Side-chain changes in a minibinder against an actinomycete protein

The target is a pyridoxamine 5'-phosphate oxidase N-terminal domain-containing protein from Actinomycetes.

Target sequence: MPTTQPTGPLATLHARPELDPRYSDPAAEPTPWEAAARRLAGAEVAWIVTVRPDGRPHATPMVPVVGADAAYFHTGATEVKHANLHANPRVLVLAGDTAWESGLDVVLEGVATPVTDQAVLEQVAGLYRARWDGRWRLDARDGTLSDDGIVSVVFEVRPDRSYAYAKGDPFGQTRFRF

Starting minibinder: MRVIFLGVDEKDRDKARKFAEDYAEEARKQGYDLSRAVAFAKYNPETDSVEVTVLAYDGNVPFYFKATLSLR

This is the structural model for those sequences.
Amino acid sequence: MPTTQPTGPLATLHARPELDPRYSDPAAEPTPWEAAARRLAGAEVAWIVTVRPDGRPHATPMVPVVGADAAYFHTGATEVKHANLHANPRVLVLAGDTAWESGLDVVLEGVATPVTDQAVLEQVAGLYRARWDGRWRLDARDGTLSDDGIVSVVFEVRPDRSYAYAKGDPFGQTRFRF
Amino acid sequence: MRVIFLGVDEKDRDKARKFAEDYAEEARKQGYDLSRAVAFAKYNPETDSVEVTVLAYDGNVPFYFKATLSLR
């Protein structure tokens, strides 16, 4: 039998967690990267934050799709985030709750890069299909994803920094560098 | 389980599917949910092999079981 240890979401990223004592209770422990990555990958909703040409932020909700080494999203050519990314590829991807006293909020900071490689697009299409119980049948071809003629561009986000905010008692803020 | 073939010749697809299904059973034995599992089978011409990745879930969290099937 082949080696059976699976790779978790974003697990190929070799993050080093560092608790921030300025913003953490004395009893807090650093959040393991595995926990932060799983929180994002398992989230029902995440948010994408992009930057408009005039510097104003833009945020939209989305269902996170997370591979072993990057987070992914897709967007149509007429969407605001598509235009923003053309001018400035810097993004945040985040998931969290509006609760004060519980939960784990996660932010990825990185650069969004368009994905046109057929093999990667097929993998991303497969992630969407698996995430939505086969409801979304995205076809990968010609450098894009298509759903019944509606075409979108896939972006990958490889984080260069991440933060996790463990809420409650103890409260802790952890920074991850890659 | 659905298997997505990338560059795998028709003559090799039954073997690759069987390999993927066997490896998916290993994931199930470890407690992962295969009800939404997908496998990717990608041919590597440099090694004459099929790189298989089985996507299985723990809740909504995806996990990747990777193995290689030699065609030699």

All structures and binding effects here are computed, and only experiments could confirm them.

1. The first candidate changes binder tyrosine 23 to leucine, in helix 1. The starting design cannot be placed reliably on the target, so the tyrosine's contacts are unknown. Predicted affinity rises, and this candidate becomes the current lead. Leu23 rests against target Met1 and Thr4, suggesting that a compact aliphatic side chain suits the target's N-terminal end.

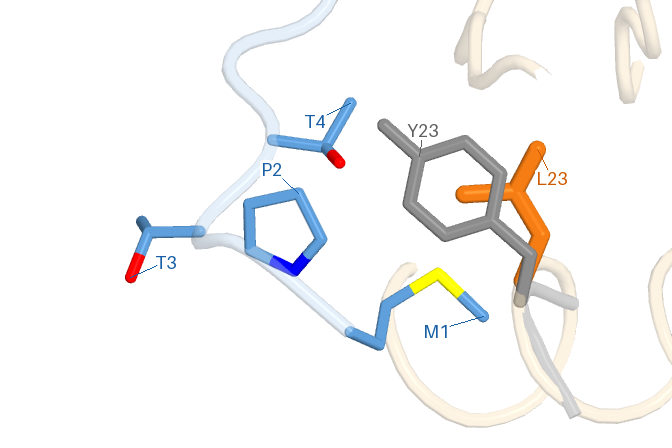
Binder tyrosine 23 (gray) to leucine (orange), with target Met1, Pro2, Thr3 and Thr4 in blue. Each close-up shows one of several predicted models, with close polar atoms joined by dashes; the text goes by what most predictions agree on, which may be fewer bonds.

2. In strand 4 of the binder, phenylalanine 65 to asparagine replaces a ring that lies against target Thr4 and Pro6. The candidate is predicted to bind far worse, so Phe65 stays. With asparagine, the model finds no dependable bound arrangement. A small polar amide probably cannot supply the nonpolar surface that holds this stretch of the target.

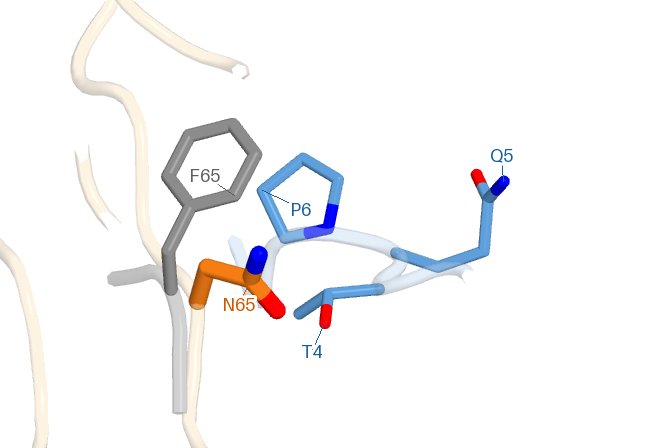
Binder phenylalanine 65 to asparagine, overlaid on the current lead's pose beside target Thr4, Gln5 and Pro6.

3. Next door, binder tyrosine 64 changes to phenylalanine. The tyrosine touches target Thr7, Gly8, Gly67, Ala68 and Leu127, shares a backbone hydrogen bond with Thr7, and hydrogen-bonds to the Val66 backbone. The change is predicted to boost binding and is kept. Phe64 retains everything except the Val66 bond, while binder Leu6 and Tyr57 gain contact with target Gln123 and Arg131, respectively. Burying the hydroxyl may have cost more than its hydrogen bond repaid.

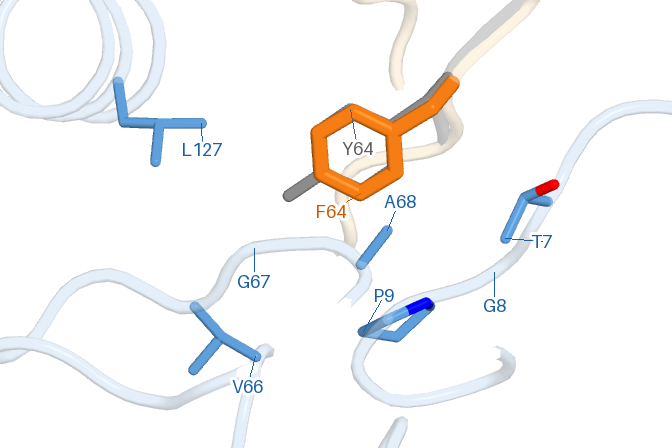
Binder tyrosine 64 to phenylalanine, among target Thr7 to Pro9, Val66 to Ala68, and Leu127.

4. Asparagine 60 to tyrosine alters a binder loop residue that touches target Gly42 and Arg131. Predicted affinity rises, and Tyr60 joins the current lead. It meets the same partners, perhaps covering them better with its broad ring. Elsewhere, binder Ile4 and Phe40 reach target Glu122 and binder Arg36 reaches target Ala130, while binder Arg2 and Leu6 lose packing, so the benefit may not be purely local.

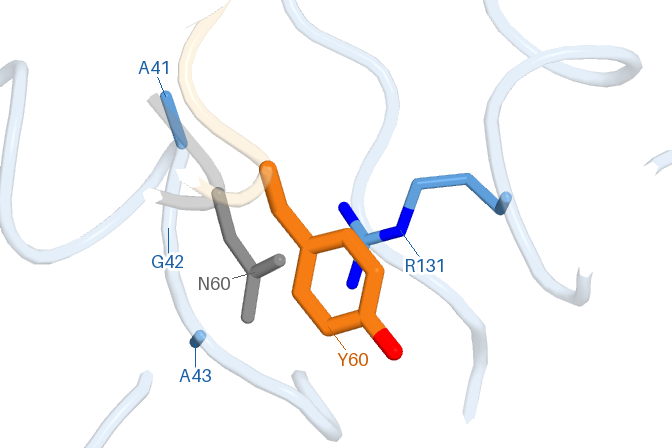
Binder asparagine 60 to tyrosine, with target Ala41, Gly42, Ala43 and Arg131.

5. This candidate combines arginine 2 to tryptophan with phenylalanine 64 to glutamine. Binder Arg2, in a loop, sits near the likewise positive target Arg129, and binder Phe64 now touches target Thr7, Gly67 and Ala68. Predicted affinity falls sharply, and neither change is kept. Trp2 lies against target Arg129 and Arg137, but Gln64 retains only the backbone bond to target Thr7. Lost ring packing is a plausible cause, though the two effects cannot be separated.

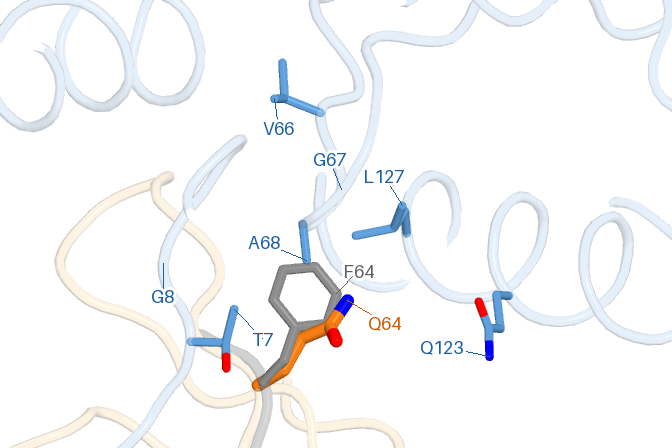
Binder phenylalanine 64 to glutamine, with target Thr7, Gly8, Val66 to Ala68, Gln123 and Leu127.

6. In helix 1, binder glutamine 30 changes to lysine. The glutamine hydrogen-bonds to the backbone of target Thr4. This change is predicted to diminish binding, so Gln30 remains. Lysine also bonds to that backbone, but binder Phe65 loses its contact with target Thr4. The neutral amide may position this segment better for the nearby ring.

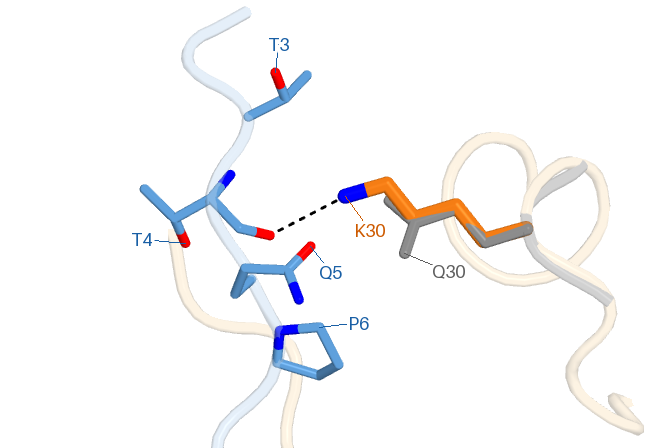
Binder glutamine 30 to lysine, beside target Thr3, Thr4, Gln5 and Pro6.

7. Arginine 36 to phenylalanine replaces a binder loop residue that touches target Ala130 and hydrogen-bonds to its backbone. The candidate is predicted to bind worse and is set aside. Phe36 spreads over target Ala130, Asp133 and Gly134 without the hydrogen bond. Wider nonpolar contact apparently does not make up for a polar interaction here.

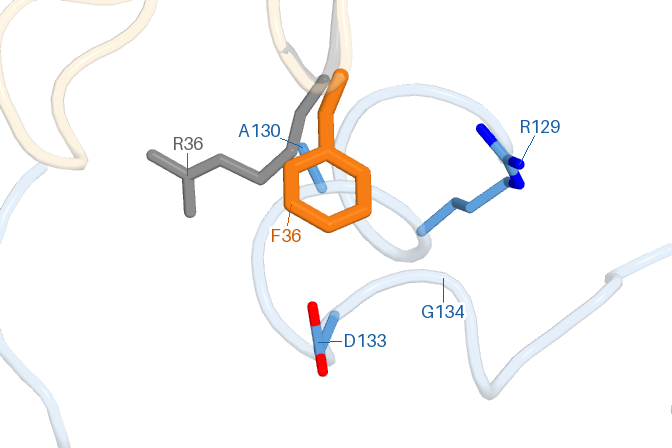
Binder arginine 36 to phenylalanine, near target Arg129, Ala130, Asp133 and Gly134.

8. Back in strand 4, binder phenylalanine 63 changes to isoleucine. Its ring nestles among target Pro6, Gly8, Pro9 and Arg38. Predicted affinity falls steeply, and the current lead stands. Ile63 reaches only Pro6, and binder Tyr32 loses its own contact with that target proline. Isoleucine is hydrophobic too, but seems too short to span the site, and it lacks the flat face that stacks well on prolines.

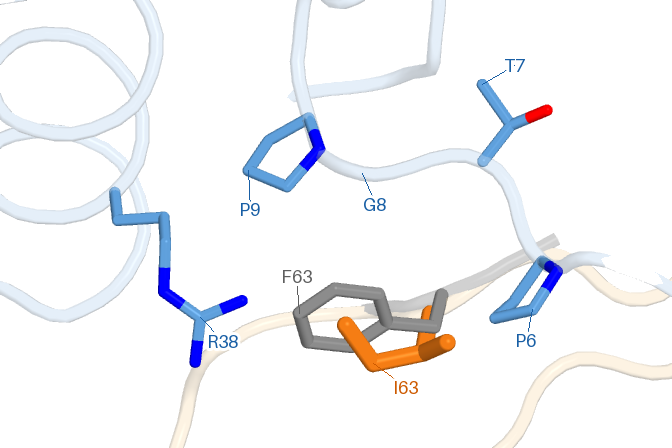
Binder phenylalanine 63 to isoleucine, with target Pro6 to Pro9 and Arg38.

9. Leucine 23 to phenylalanine revisits the binder helix position that meets target Met1 and Thr4. The result is predicted to bind worse, so Leu23 is retained. Despite its size, Phe23 only grazes those two residues. Leucine has now outranked both tyrosine and phenylalanine, which suggests that a rigid aromatic ring fits this spot poorly.

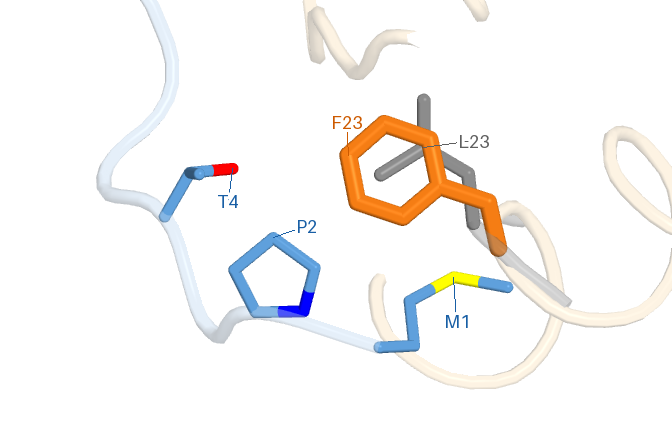
Binder leucine 23 to phenylalanine, next to target Met1, Pro2 and Thr4.

10. Two binder changes come together: arginine 2 to glutamate and, in strand 3, leucine 55 to valine. Arg2 is still close to target Arg129, while Leu55 touches target Leu127. The pair is predicted to boost binding, and both enter the current lead. Glu2 forms a salt bridge with target Arg129, and Val55 preserves the Leu127 contact. Binder Arg36 gains a salt bridge to target Asp133, and binder Leu6 regains target Glu122 and Gln123, although some other packing is lost. Turning repulsion into attraction is a reasonable explanation, but neither change is tested alone.

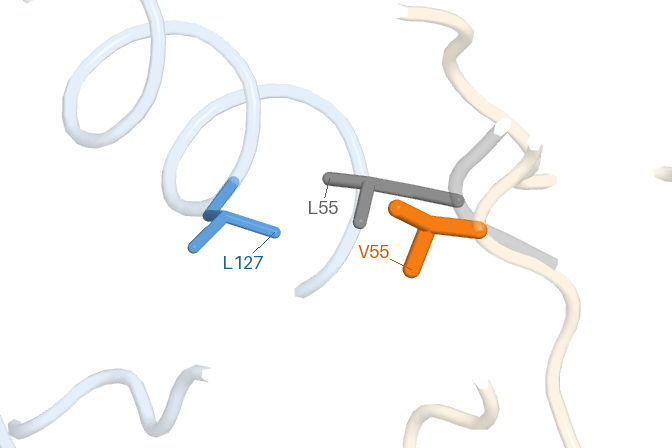
Binder leucine 55 to valine, beside target Leu127.

11. Here leucine 6 to arginine, in binder strand 1, accompanies phenylalanine 63 to isoleucine. The leucine touches target Ala119, Glu122 and Gln123, and the phenylalanine covers target Pro6, Gly8, Pro9 and Arg38. The candidate is predicted to bind much worse and is dropped. Arg6 makes a salt bridge with target Glu122 and touches Gln118 and Ala119, while Ile63 again holds only target Pro6. Given candidate 8, isoleucine could account for much of the loss, leaving the arginine's effect unknown.

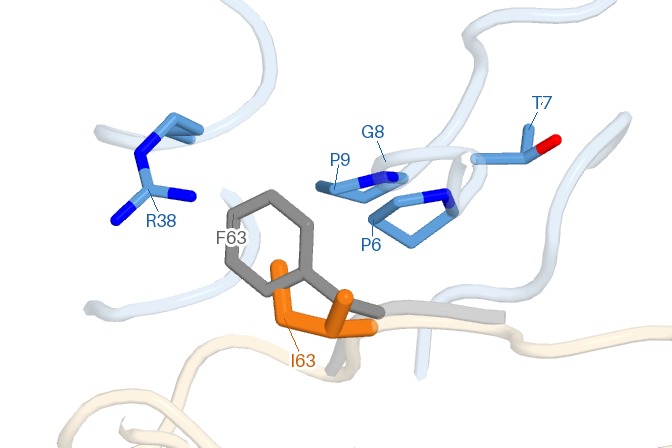
Binder phenylalanine 63 to isoleucine in this paired candidate, with target Pro6 to Pro9 and Arg38.

12. Binder arginine 36, now in a salt bridge with target Asp133, changes to methionine. Predicted affinity falls, so the arginine stays. Met36 leans on target Arg131 instead. Methionine is also long and flexible but carries no charge, which points to arginine's charged, hydrogen-bonding tip as the useful feature.

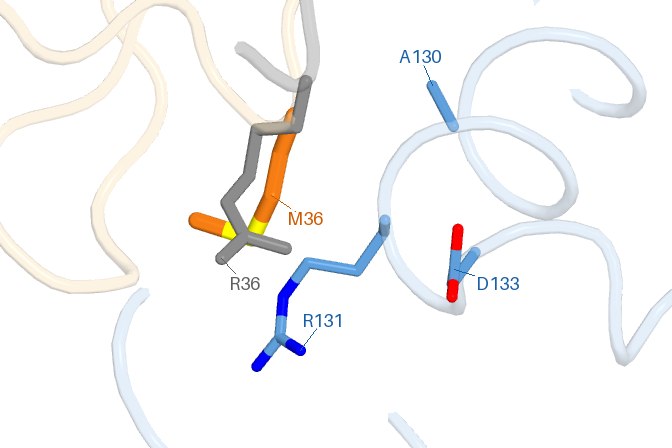
Binder arginine 36 to methionine, with target Ala130, Arg131 and Asp133.

13. Lysine 29 to glutamate, in binder helix 1, is paired with tyrosine 57 to phenylalanine, in strand 3. The lysine has no lasting contact with the target, and the tyrosine touches target Arg131. Together the changes are predicted to diminish binding, and neither is adopted. Glu29 also lacks a steady partner, Phe57 touches target Ala130 and Arg131, and binder Glu26 gains hydrogen bonds to target Thr4. These contacts do not explain the decline.

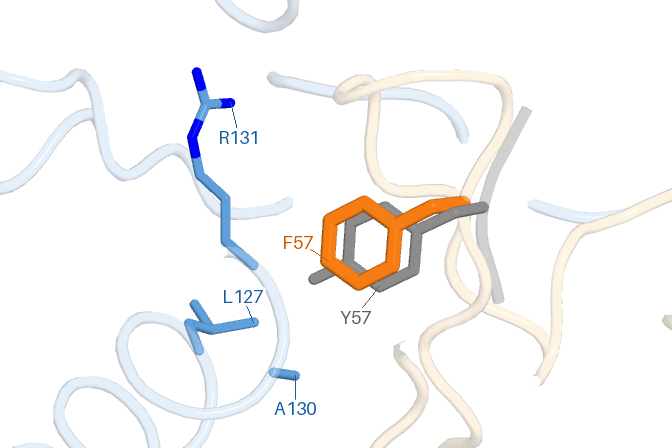
Binder tyrosine 57 to phenylalanine, near target Leu127, Ala130 and Arg131.

14. This candidate carries phenylalanine 5 to alanine, in binder strand 1, and arginine 36 to tyrosine. Phe5 only brushes target Glu122, whereas Arg36 pairs with target Asp133. Predicted affinity falls a long way, leaving the current lead unchanged. Ala5 makes no consistent target contact, Tyr36 trades the salt bridge for packing against target Ala130 and Arg131, and binder Leu6 loses target Gln123. The missing charge probably contributes, and removing the Phe5 ring might also unsettle the binder's own fold.

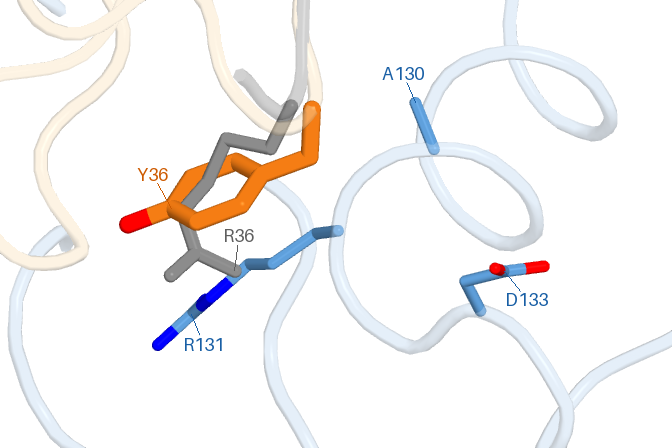
Binder arginine 36 to tyrosine, with target Ala130, Arg131 and Asp133.

15. Valine 38 to leucine, in binder strand 2, comes with phenylalanine 64 to leucine. The valine sits against target Gly126 and Ala130, and the phenylalanine against target Thr7, Gly8, Gly67 and Ala68. This combination is predicted to bind far worse and is not kept. Leu38 touches only target Gly126, Leu64 keeps only the backbone bond to target Thr7, and binder Tyr57 loses target Arg131. The echo of candidate 5 suggests that position 64 needs its ring, although extra bulk at 38 may share the blame.

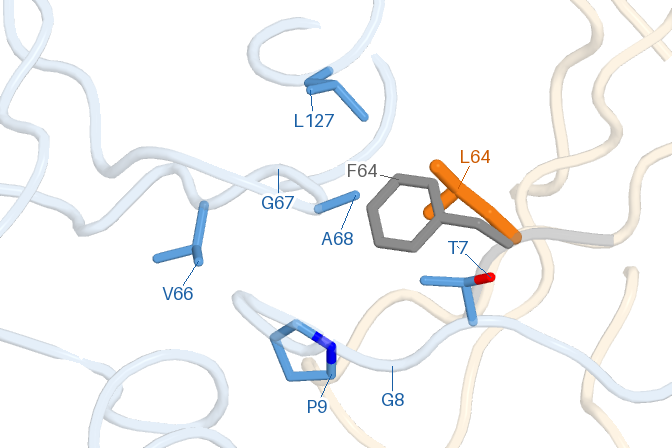
Binder phenylalanine 64 to leucine, among target Thr7 to Pro9, Val66 to Ala68, and Leu127.

The best design of the series is candidate 10. It carries arginine 2 to glutamate, tyrosine 23 to leucine, leucine 55 to valine, asparagine 60 to tyrosine and tyrosine 64 to phenylalanine. It is predicted to bind far better than the starting design, and its interface is modelled with confidence.

Final sequence: MEVIFLGVDEKDRDKARKFAEDLAEEARKQGYDLSRAVAFAKYNPETDSVEVTVVAYDGYVPFFFKATLSLR

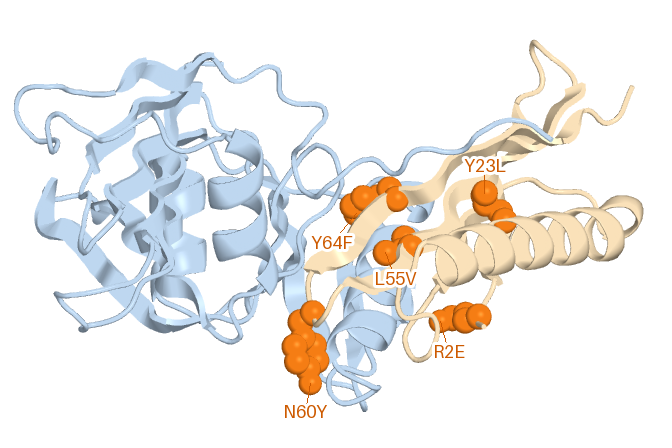
The whole final complex, with the target pale blue, the binder pale orange and the side chains that differ from the start as orange spheres.

Against this target, the predictions favor an aromatic binder strand laid along the target's N-terminal loop. Binder Phe63 covers target Pro6, Gly8, Pro9 and Arg38, and binder Phe65 covers target Thr4 and Pro6. Between them, Phe64 pairs with the backbone of target Thr7 and reaches Gly67 and Ala68, faring better without a hydroxyl. Beside target Thr4, the preferred binder residues are leucine at 23 and glutamine at 30.

Along the target helix from Ala119 to Arg131, the favored design presents nonpolar Ile4, Leu6, Val38, Phe40 and Val55, with Tyr57 and Tyr60 against target Arg131. Complementary charges accompany this packing: binder Arg36 meets target Asp133, and binder Glu2 meets target Arg129, though Glu2 is supported only jointly with Val55. The predictions argue against an aromatic ring at binder position 23, lysine at 30, uncharged replacements at 36 and, above all, giving up the rings at 63 to 65, with the clearest evidence at 63 and 65.